# Mutating a minibinder against a YgjP-like metallopeptidase

The target is a YgjP-like metallopeptidase domain-containing protein from Actinomycetes, possibly just one domain of it.

Target: MRRMLDRLAAKEQRRRPSDEGLLERANELSARYLDNRARPVSVRWVENQHHRWGSCTPDHGTIRISTRLRGMPAWVVDYVIMHELVHLLVPSHGPRFWALVENYPRAERARGFLEGFSMASNGAAEDSGAPEEW

Starting binder: MLEELADKLLEIAKKKLKQYAEKGLVKKYTPESLVDVIFPNGLSGIDEIIDKLLSKHYGIEEDDDARDEAINLFVEKFLKEIEKLQQ

Modelled complex:
Amino acid sequence: MRRMLDRLAAKEQRRRPSDEGLLERANELSARYLDNRARPVSVRWVENQHHRWGSCTPDHGTIRISTRLRGMPAWVVDYVIMHELVHLLVPSHGPRFWALVENYPRAERARGFLEGFSMASNGAAEDSGAPEEW
Amino acid sequence: MLEELADKLLEIAKKKLKQYAEKGLVKKYTPESLVDVIFPNGLSGIDEIIDKLLSKHYGIEEDDDARDEAINLFVEKFLKEIEKLQQ
Repeated sequence: MRRMLDRLAAKEQRRRPSDEGLLERANELSARYLDNRARPVSVRWVENQHHRWGSCTPDHGTIRISTRLRGMPAWVVDYVIMHELVHLLVPSHGPRFWALVENYPRAERARGFLEGFSMASNGAAEDSGAPEEW
Repeated sequence: MLEELADKLLEIAKKKLKQYAEKGLVKKYTPESLVDVIFPNGLSGIDEIIDKLLSKHYGIEEDDDARDEAINLFVEKFLKEIEKLQQ
């Protein structure tokens, strides 16, 4: 019994990482898709981001990720991390920014997932759309 | 502090909205998408405005929690304002 619960807990942590796991994942994504150029100081879950999925403070190298992403597929969470990592390299949402985000192969699919999630979460009748910053 | 930040953000947003309202364009967008239209970088561009307001009016250099809390209040007020304009 205890061994099985420990394995289930470990599986859950791999699918829904802690703050330390987020930083490790961000570094993996930067190495794989951004030539290791984006090196955040911290990546943390935050509970008070109700209108965006994440944010980046480039001057401090800090990334905040909304806890509303917990329970979503790992490739969606990875997309949000990628989006914030690119803010460390490119300050605005121009063509260069989006070109770097698209280095993540599932970027378009993840964006569609989040748009669909936001529409469903706002009670389909209102269709207020995804948070504006992506 | 947070209420004042949100009100100052709303004043800025209302000025930007005037151009769209005068052209009858407000109804072309969902309330949420209007933030992206009137602020070039969406909520990320609002972060810079909040940082300046915190420094100017409160002597605070960057406060991530205050930033997100002010955004929450701003969006609530902004959506109500857009609802009035779309009536």

All structures and binding changes here are computed, not measured.

## Trial 1

Q: Binder Asp64 hydrogen-bonds to target Thr57 and rests against Arg64. Binder Ile71 grazes target His51 and Arg52, while Thr30 has no lasting contact. Does T30K+D64Q+I71D raise predicted binding?

A: It lowers it, so the starting design remains the reference, the best so far. No reliable pose emerges. Removing an acid beside target Arg64 may contribute.

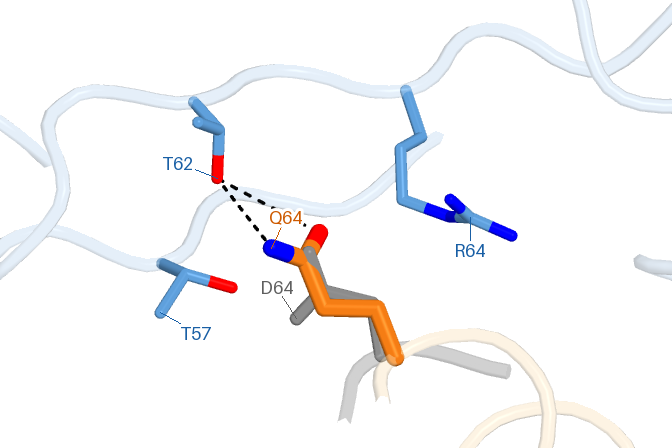
D64Q near target Thr57, Thr62 and Arg64, with the old side chain gray, the new one orange and target residues blue. The close-ups each come from a single predicted structure, whose polar contacts are dashed; the text goes by what most predictions agree on, which may be fewer bonds.

## Trial 2

Q: Binder Glu32 brushes target Ser128, while Ser33 lightly touches Glu132 and Asp36 rests against it. Is E32R+S33D+D36N predicted to strengthen or weaken binding?

A: To weaken it greatly. The binder has no dependable placement, and these few contacts do not explain so large a loss.

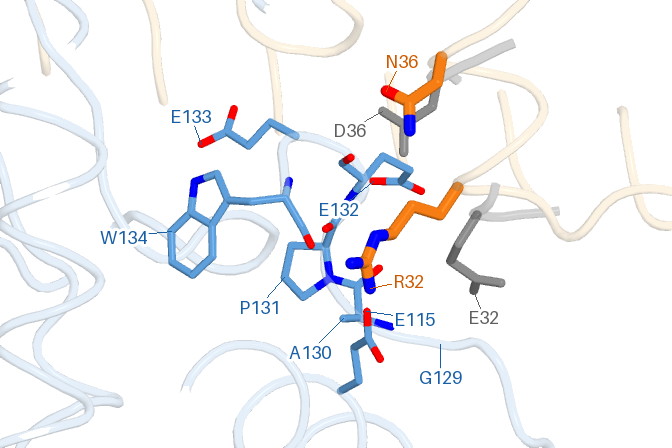
E32R and D36N overlaid on the reference pose, near target residues Gly129 to Trp134.

## Trial 3

Q: Binder Asn72 hydrogen-bonds to the backbone of target Asn48 and lies against His50 and His51. After N72Q, does the modelled binder attach better?

A: No, far less well, with no convincing pose. Glutamine keeps the amide but adds a carbon, suggesting that this backbone bond needs a precise reach.

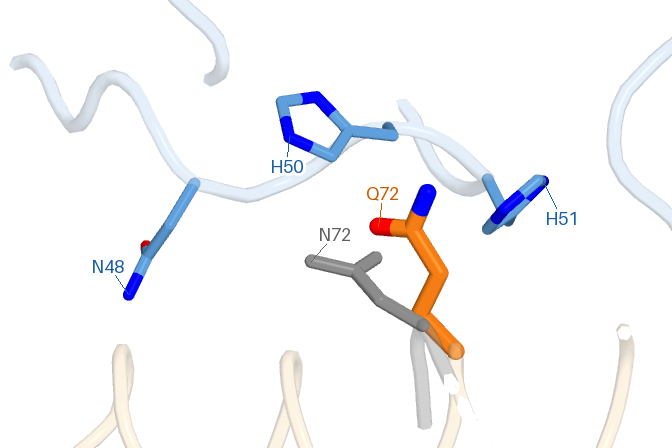
N72Q overlaid on the reference pose, beside target Asn48, His50 and His51.

## Trial 4

Q: Binder Asp47 forms a salt bridge with target Arg52, and Val75 contacts His51. Binder Glu62 hydrogen-bonds to target His60 but sits near the like-charged Asp59. Is D47E+E62H+V75Y a predicted gain, loss or wash?

A: A large loss, with placement uncertain. A longer acid at 47 or a bulky ring at 75 might fit poorly, but neither is tested alone.

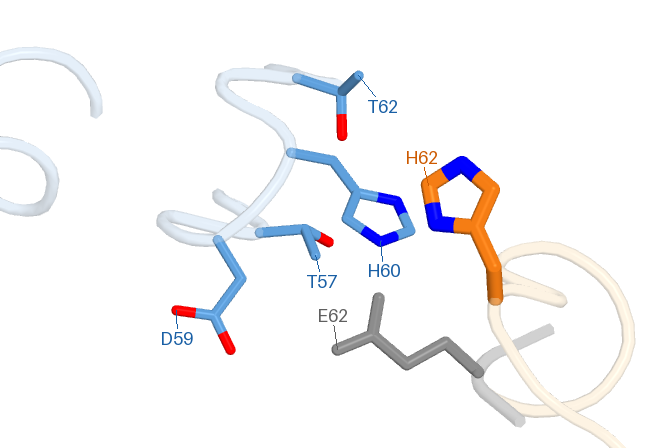
E62H overlaid on the reference pose, near target Thr57, Asp59, His60 and Thr62.

## Trial 5

Q: Binder Glu62, Asp64 and Asn72 hydrogen-bond to target His60, Thr57 and Asn48, respectively. Would E62R+D64A+N72R help or hurt the predicted interaction?

A: Hurt, badly, leaving no trustworthy pose. Trading two acids away and adding two arginines probably suits this arginine-bearing surface poorly.

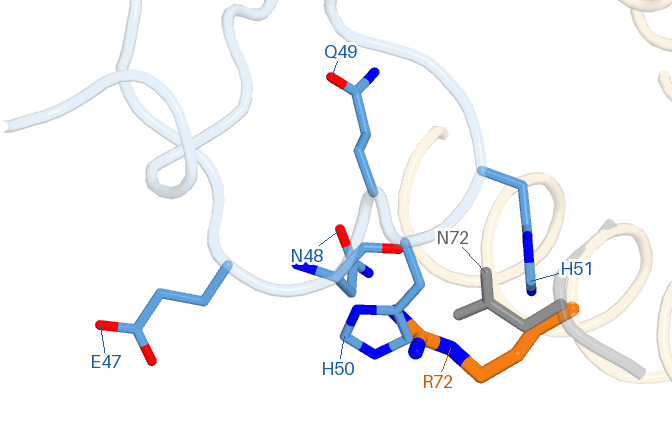
N72R overlaid on the reference pose, beside target residues Glu47 to His51.

## Trial 6

Q: Binder Glu69 hydrogen-bonds to target Asn48. With E69D, would the binder be expected to hold on more firmly?

A: No, about as firmly, so the reference stays. Asp69 keeps the bond, and the backbone of binder Asp65 adds another to target Asn48. Either acid apparently reaches.

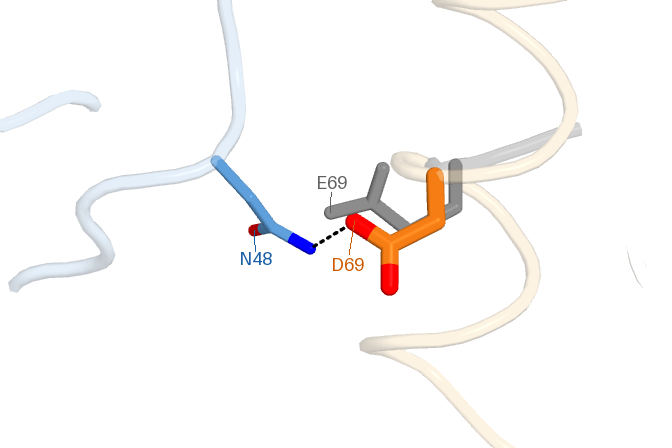
E69D beside target Asn48.

## Trial 7

Q: Binder Asp68 lies against target Asn48 and Gln49, hydrogen-bonds to the latter, and forms salt bridges with Arg52 and Arg64. Does D68T raise predicted binding?

A: It lowers it sharply, and no reliable pose remains. Short, branched threonine cannot form salt bridges and probably offers too little surface to compensate.

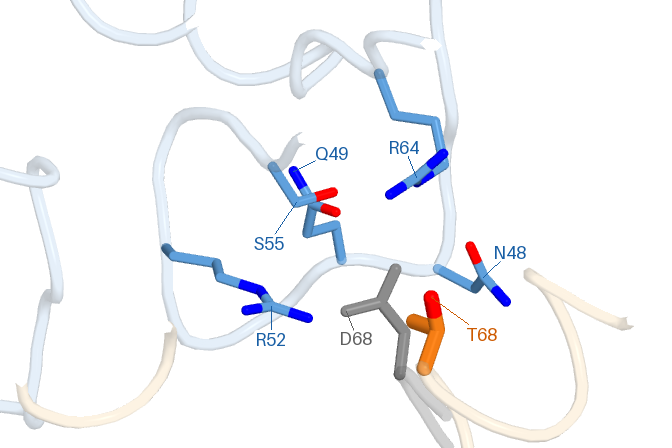
D68T among target Asn48, Gln49, Arg52, Ser55 and Arg64.

## Trial 8

Q: Binder Arg67 hydrogen-bonds to target Thr57. Is R67L predicted to strengthen or weaken binding?

A: To weaken it greatly, with no credible placement. Leucine's side chain cannot hydrogen-bond, so arginine's long reach and polar tip likely matter here.

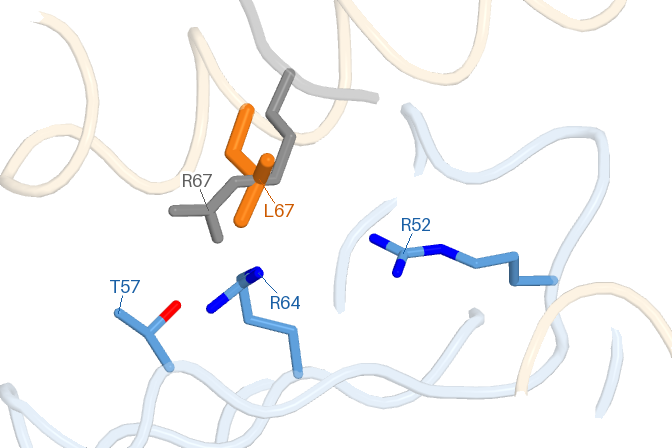
R67L near target Arg52, Thr57 and Arg64.

## Trial 9

Q: Binder Val35 has no persistent contact, while Arg67 bonds to target Thr57 and Asn72 to the Asn48 backbone. After V35M+R67L+N72D, does the modelled binder attach better?

A: No, far less well, and its position is uncertain. R67L is damaging alone, so this says little about the other two mutations.

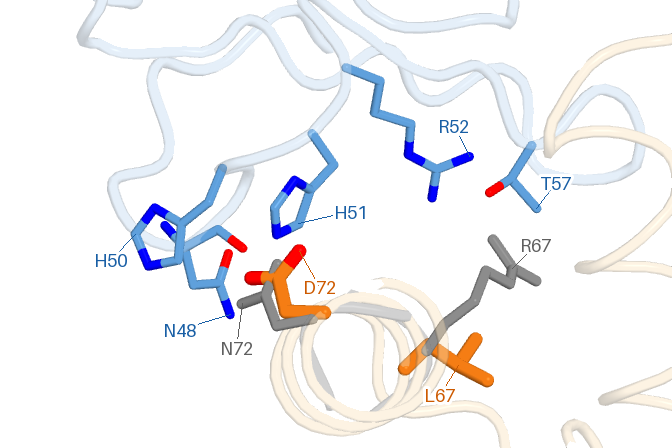
N72D and R67L overlaid on the reference pose, near target Asn48, His50, His51, Arg52 and Thr57.

## Trial 10

Q: Binder Asn41 hydrogen-bonds to the backbone of target His93. Binder Glu62 contacts target His60 near Asp59, and Asp68 pairs with Arg52 and Arg64. Is N41G+E62Y+D68E a predicted gain, loss or wash?

A: A gain, and this becomes the reference. The pose shifts, and Gly41 only grazes target His93. Tyr62 lies against target Thr57 and His60 and hydrogen-bonds to Thr62. Glu68 keeps the salt bridge to Arg52 alone.

Binder Asp64 trades its bond to target Thr57 for salt bridges with Arg44 and Arg64, while binder Asp65 loses Arg64 and bonds to Asn48. Replacing a repelled acid with an aromatic ring plausibly helps, though no mutation can be credited individually.

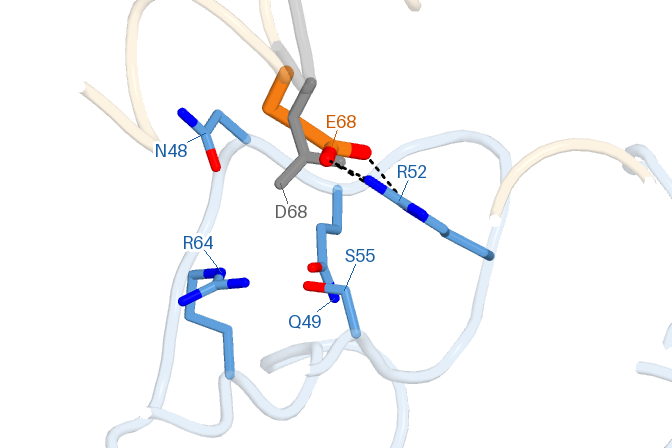
D68E among target Asn48, Gln49, Arg52, Ser55 and Arg64.

## Trial 11

Q: Binder Asp47 pairs with target Arg52, while Glu69 and Asn72 both hydrogen-bond to Asn48. Would D47W+E69I+N72Y help or hurt the predicted interaction?

A: Hurt, severely, with no dependable pose. Bulky, largely nonpolar side chains are probably poor substitutes for three polar links.

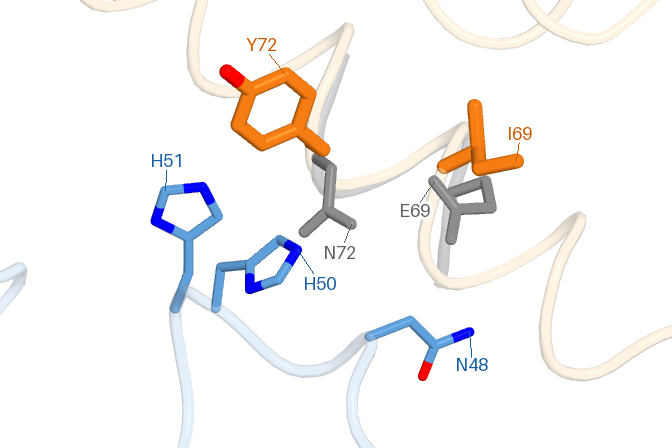
N72Y and E69I overlaid on the reference pose, near target Asn48, His50 and His51.

## Trial 12

Q: Binder Glu32 now brushes target Ala124 and Ala125, Asp36 brushes Ala130 and Glu132, and Ser44 hydrogen-bonds to Glu132. With E32Y+D36I+S44D, would the binder be expected to hold on more firmly?

A: No, less firmly. Tyr32 meets target His51 and Ile36 meets Glu133. Asp44 gains a salt bridge to target Arg52, a hydrogen bond to His87 and contact with His93. However, it sits near the negative Glu133, and binder Asp64 loses target Arg44. Those costs may outweigh the additions.

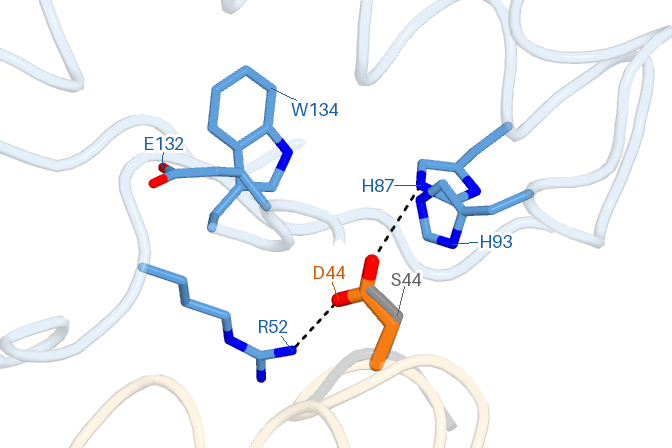
S44D among target Arg52, His87, His93, Glu132 and Trp134.

## Trial 13

Q: Binder Leu43 rests against target His51 and Arg52, Asn72 bonds to the Asn48 backbone, and Val75 contacts His51. Does L43F+N72S+V75T raise predicted binding?

A: It lowers it steeply, leaving no convincing pose. Given the N72Q result, shortening Asn72 is a suspect, though any of the three could contribute.

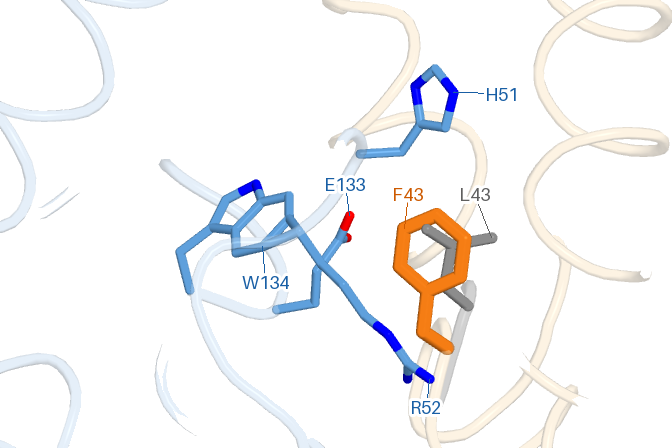
L43F near target His51, Arg52, Glu133 and Trp134.

## Trial 14

Q: Binder Glu32 and Asp36 only skim the target around Ala125 and Ala130, while Leu43 contacts His51 and Arg52. Is E32M+D36E+L43F predicted to strengthen or weaken binding?

A: To strengthen it, and all three mutations enter the reference. Met32 settles against target His51 and Ala125, and Phe43 against Arg52, while Glu36 sits unfavorably near Asp127. Added nonpolar contact may explain the gain. Phe43 is tolerated here, which points toward N72S or V75T in trial 13.

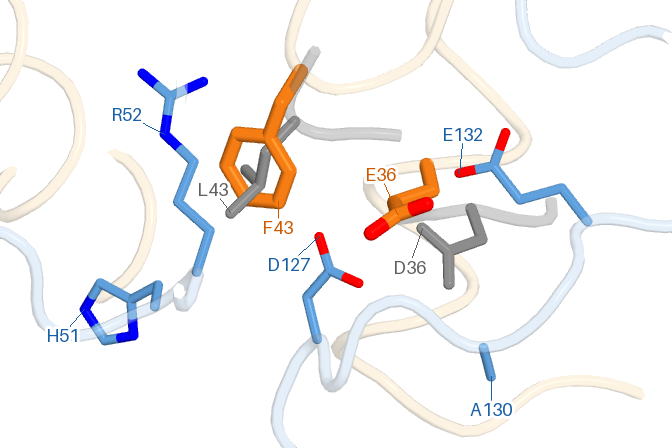
L43F and D36E near target His51, Arg52, Asp127, Ala130 and Glu132.

## Trial 15

Q: Binder Phe43 lies against target Arg52. After F43R, does the modelled binder attach better?

A: No, far less well, with no reliable placement. Leucine and phenylalanine can both cover arginine's carbon chain, whereas another positive charge probably repels it.

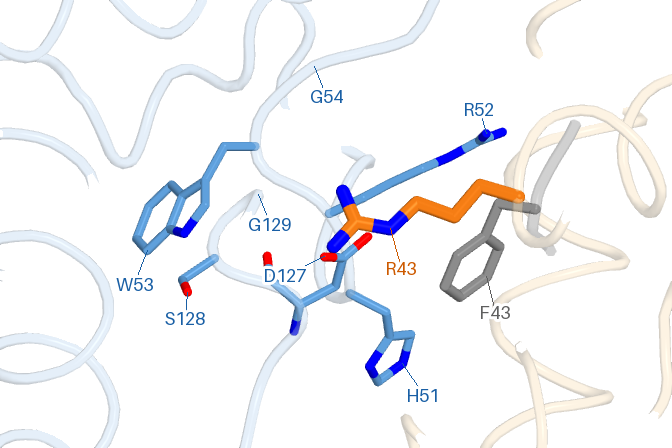
F43R overlaid on the reference pose, near target His51, Arg52, Trp53 and Asp127.

## Trial 16

Q: Binder Glu36 is near target Asp127, and Ile71 grazes Arg52. Binder Arg67 bonds to target Thr57 while close to the positive Arg52 and Arg64. Is E36K+R67E+I71L a predicted gain, loss or wash?

A: A large loss, without a trustworthy pose. Both charge reversals look attractive on paper, but as with R67L, losing arginine's reach to target Thr57 may cost more.

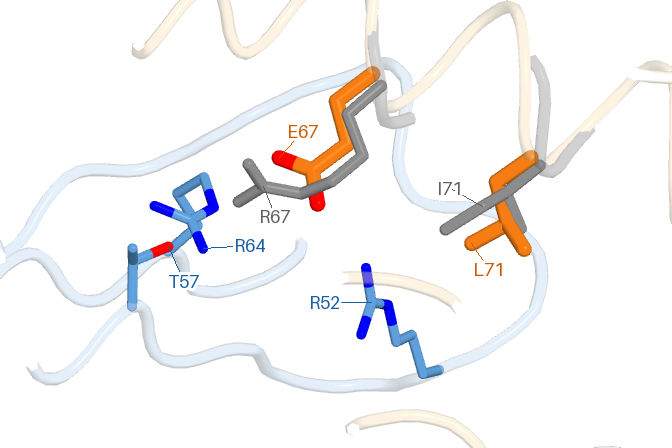
R67E and I71L overlaid on the reference pose, near target Arg52, Thr57 and Arg64.

## Trial 17

Q: Binder Phe43 contacts target Arg52, and Glu68 pairs with it. Binder Tyr62 covers target Thr57 and His60 and hydrogen-bonds to Thr62 and Arg64. Would F43E+Y62Q+E68N help or hurt the predicted interaction?

A: Hurt, heavily, and placement becomes uncertain. Removing two rings and a salt bridge together likely strips away too much contact.

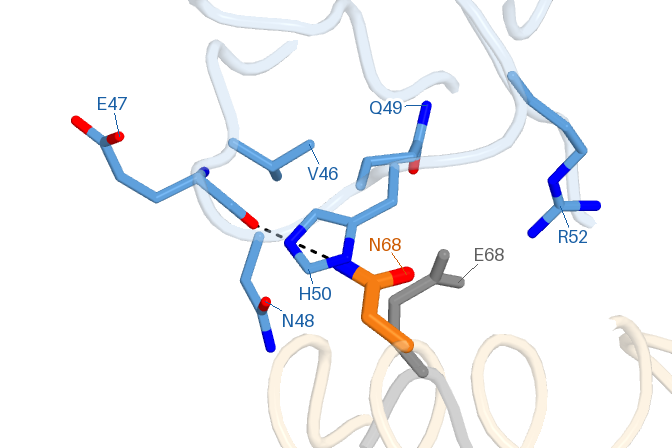
E68N near target Val46, Asn48, Gln49 and Arg52.

## Trial 18

Q: Binder Glu68 lies against target Asn48 and Gln49 and forms a salt bridge with Arg52. With E68L, would the binder be expected to hold on more firmly?

A: Yes, more firmly, making this the reference. The pose shifts, and Leu68 gives up the salt bridge but contacts target Val46 as well as Asn48 and Gln49. Binder Phe43 gains target His51, though binder Glu36 approaches the like-charged Glu133.

Leucine probably supplies enough nonpolar surface to make up for the charge, which the smaller threonine could not in the starting design.

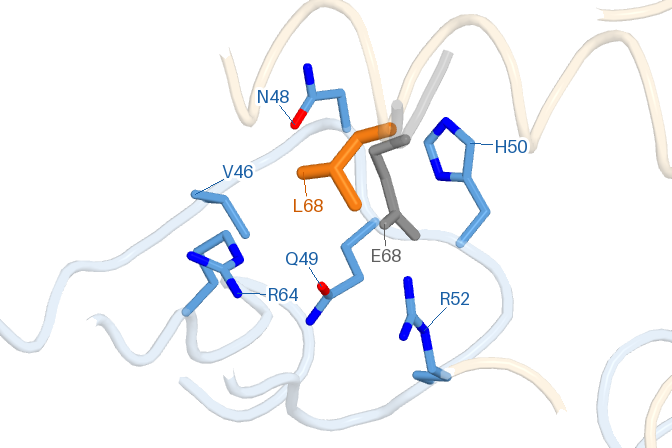
E68L among target Val46, Asn48, Gln49, His50, Arg52 and Arg64.

## Trial 19

Q: Binder Asp51 brushes target Thr57, Asp65 pairs with Arg44, and Glu69 hydrogen-bonds to Asn48. Does D51N+D65E+E69P raise predicted binding?

A: It lowers it drastically, with no credible pose. Proline cannot make that side-chain bond and may distort the fourth helix, although its effect is not isolated.

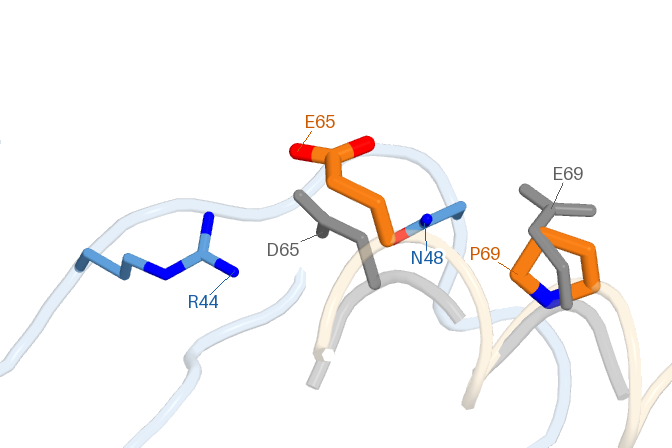
D65E and E69P overlaid on the reference pose, near target Arg44 and Asn48.

## What the predictions favor

The best design comes from trial 18 and carries E32M+D36E+N41G+L43F+E62Y+D68L. It is predicted to bind far better than the start, with a confidently modelled interface.

Final binder: MLEELADKLLEIAKKKLKQYAEKGLVKKYTPMSLVEVIFPGGFSGIDEIIDKLLSKHYGIEYDDDARLEAINLFVEKFLKEIEKLQQ

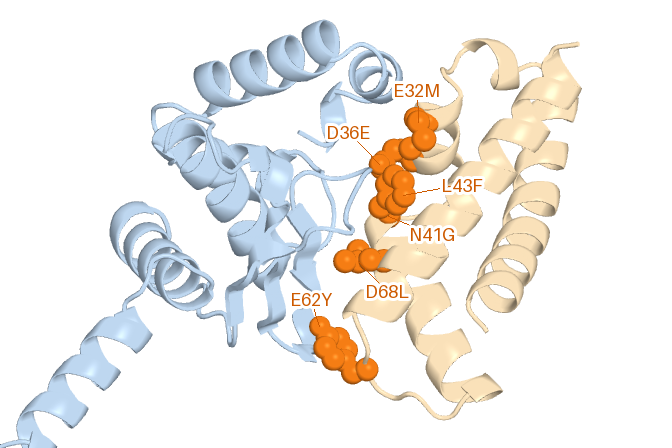
The final complex, with the target pale blue, the binder pale orange and side chains that differ from the start as orange spheres.

The predictions favor a polar network centered on the binder's fourth helix. Asp64 and Asp65 pair with target Arg44, and Asp64 also with Arg64. From the third helix, Asp47 pairs with target Arg52. Position 69 reaches target Asn48 with either acid, while Asn72 bonds to the Asn48 backbone and His50. Arg67 seems worth keeping, although its bond to target Thr57 is absent from the final model.

Around that network, the predictions favor nonpolar and aromatic surface: Leu68 against target Val46, Phe43 against His51 and Arg52, Met32 and Val75 against His51, and Tyr62 across Thr57 and His60, bonding to Thr62 and Arg64. Of these, only Leu68 shows a predicted gain as a single mutation.

The clearest things to avoid are arginine at 43, leucine at 67, threonine at 68 and glutamine at 72, each a large predicted loss alone. Every variant replacing Asn72 fares much worse, so its short amide is best left in place.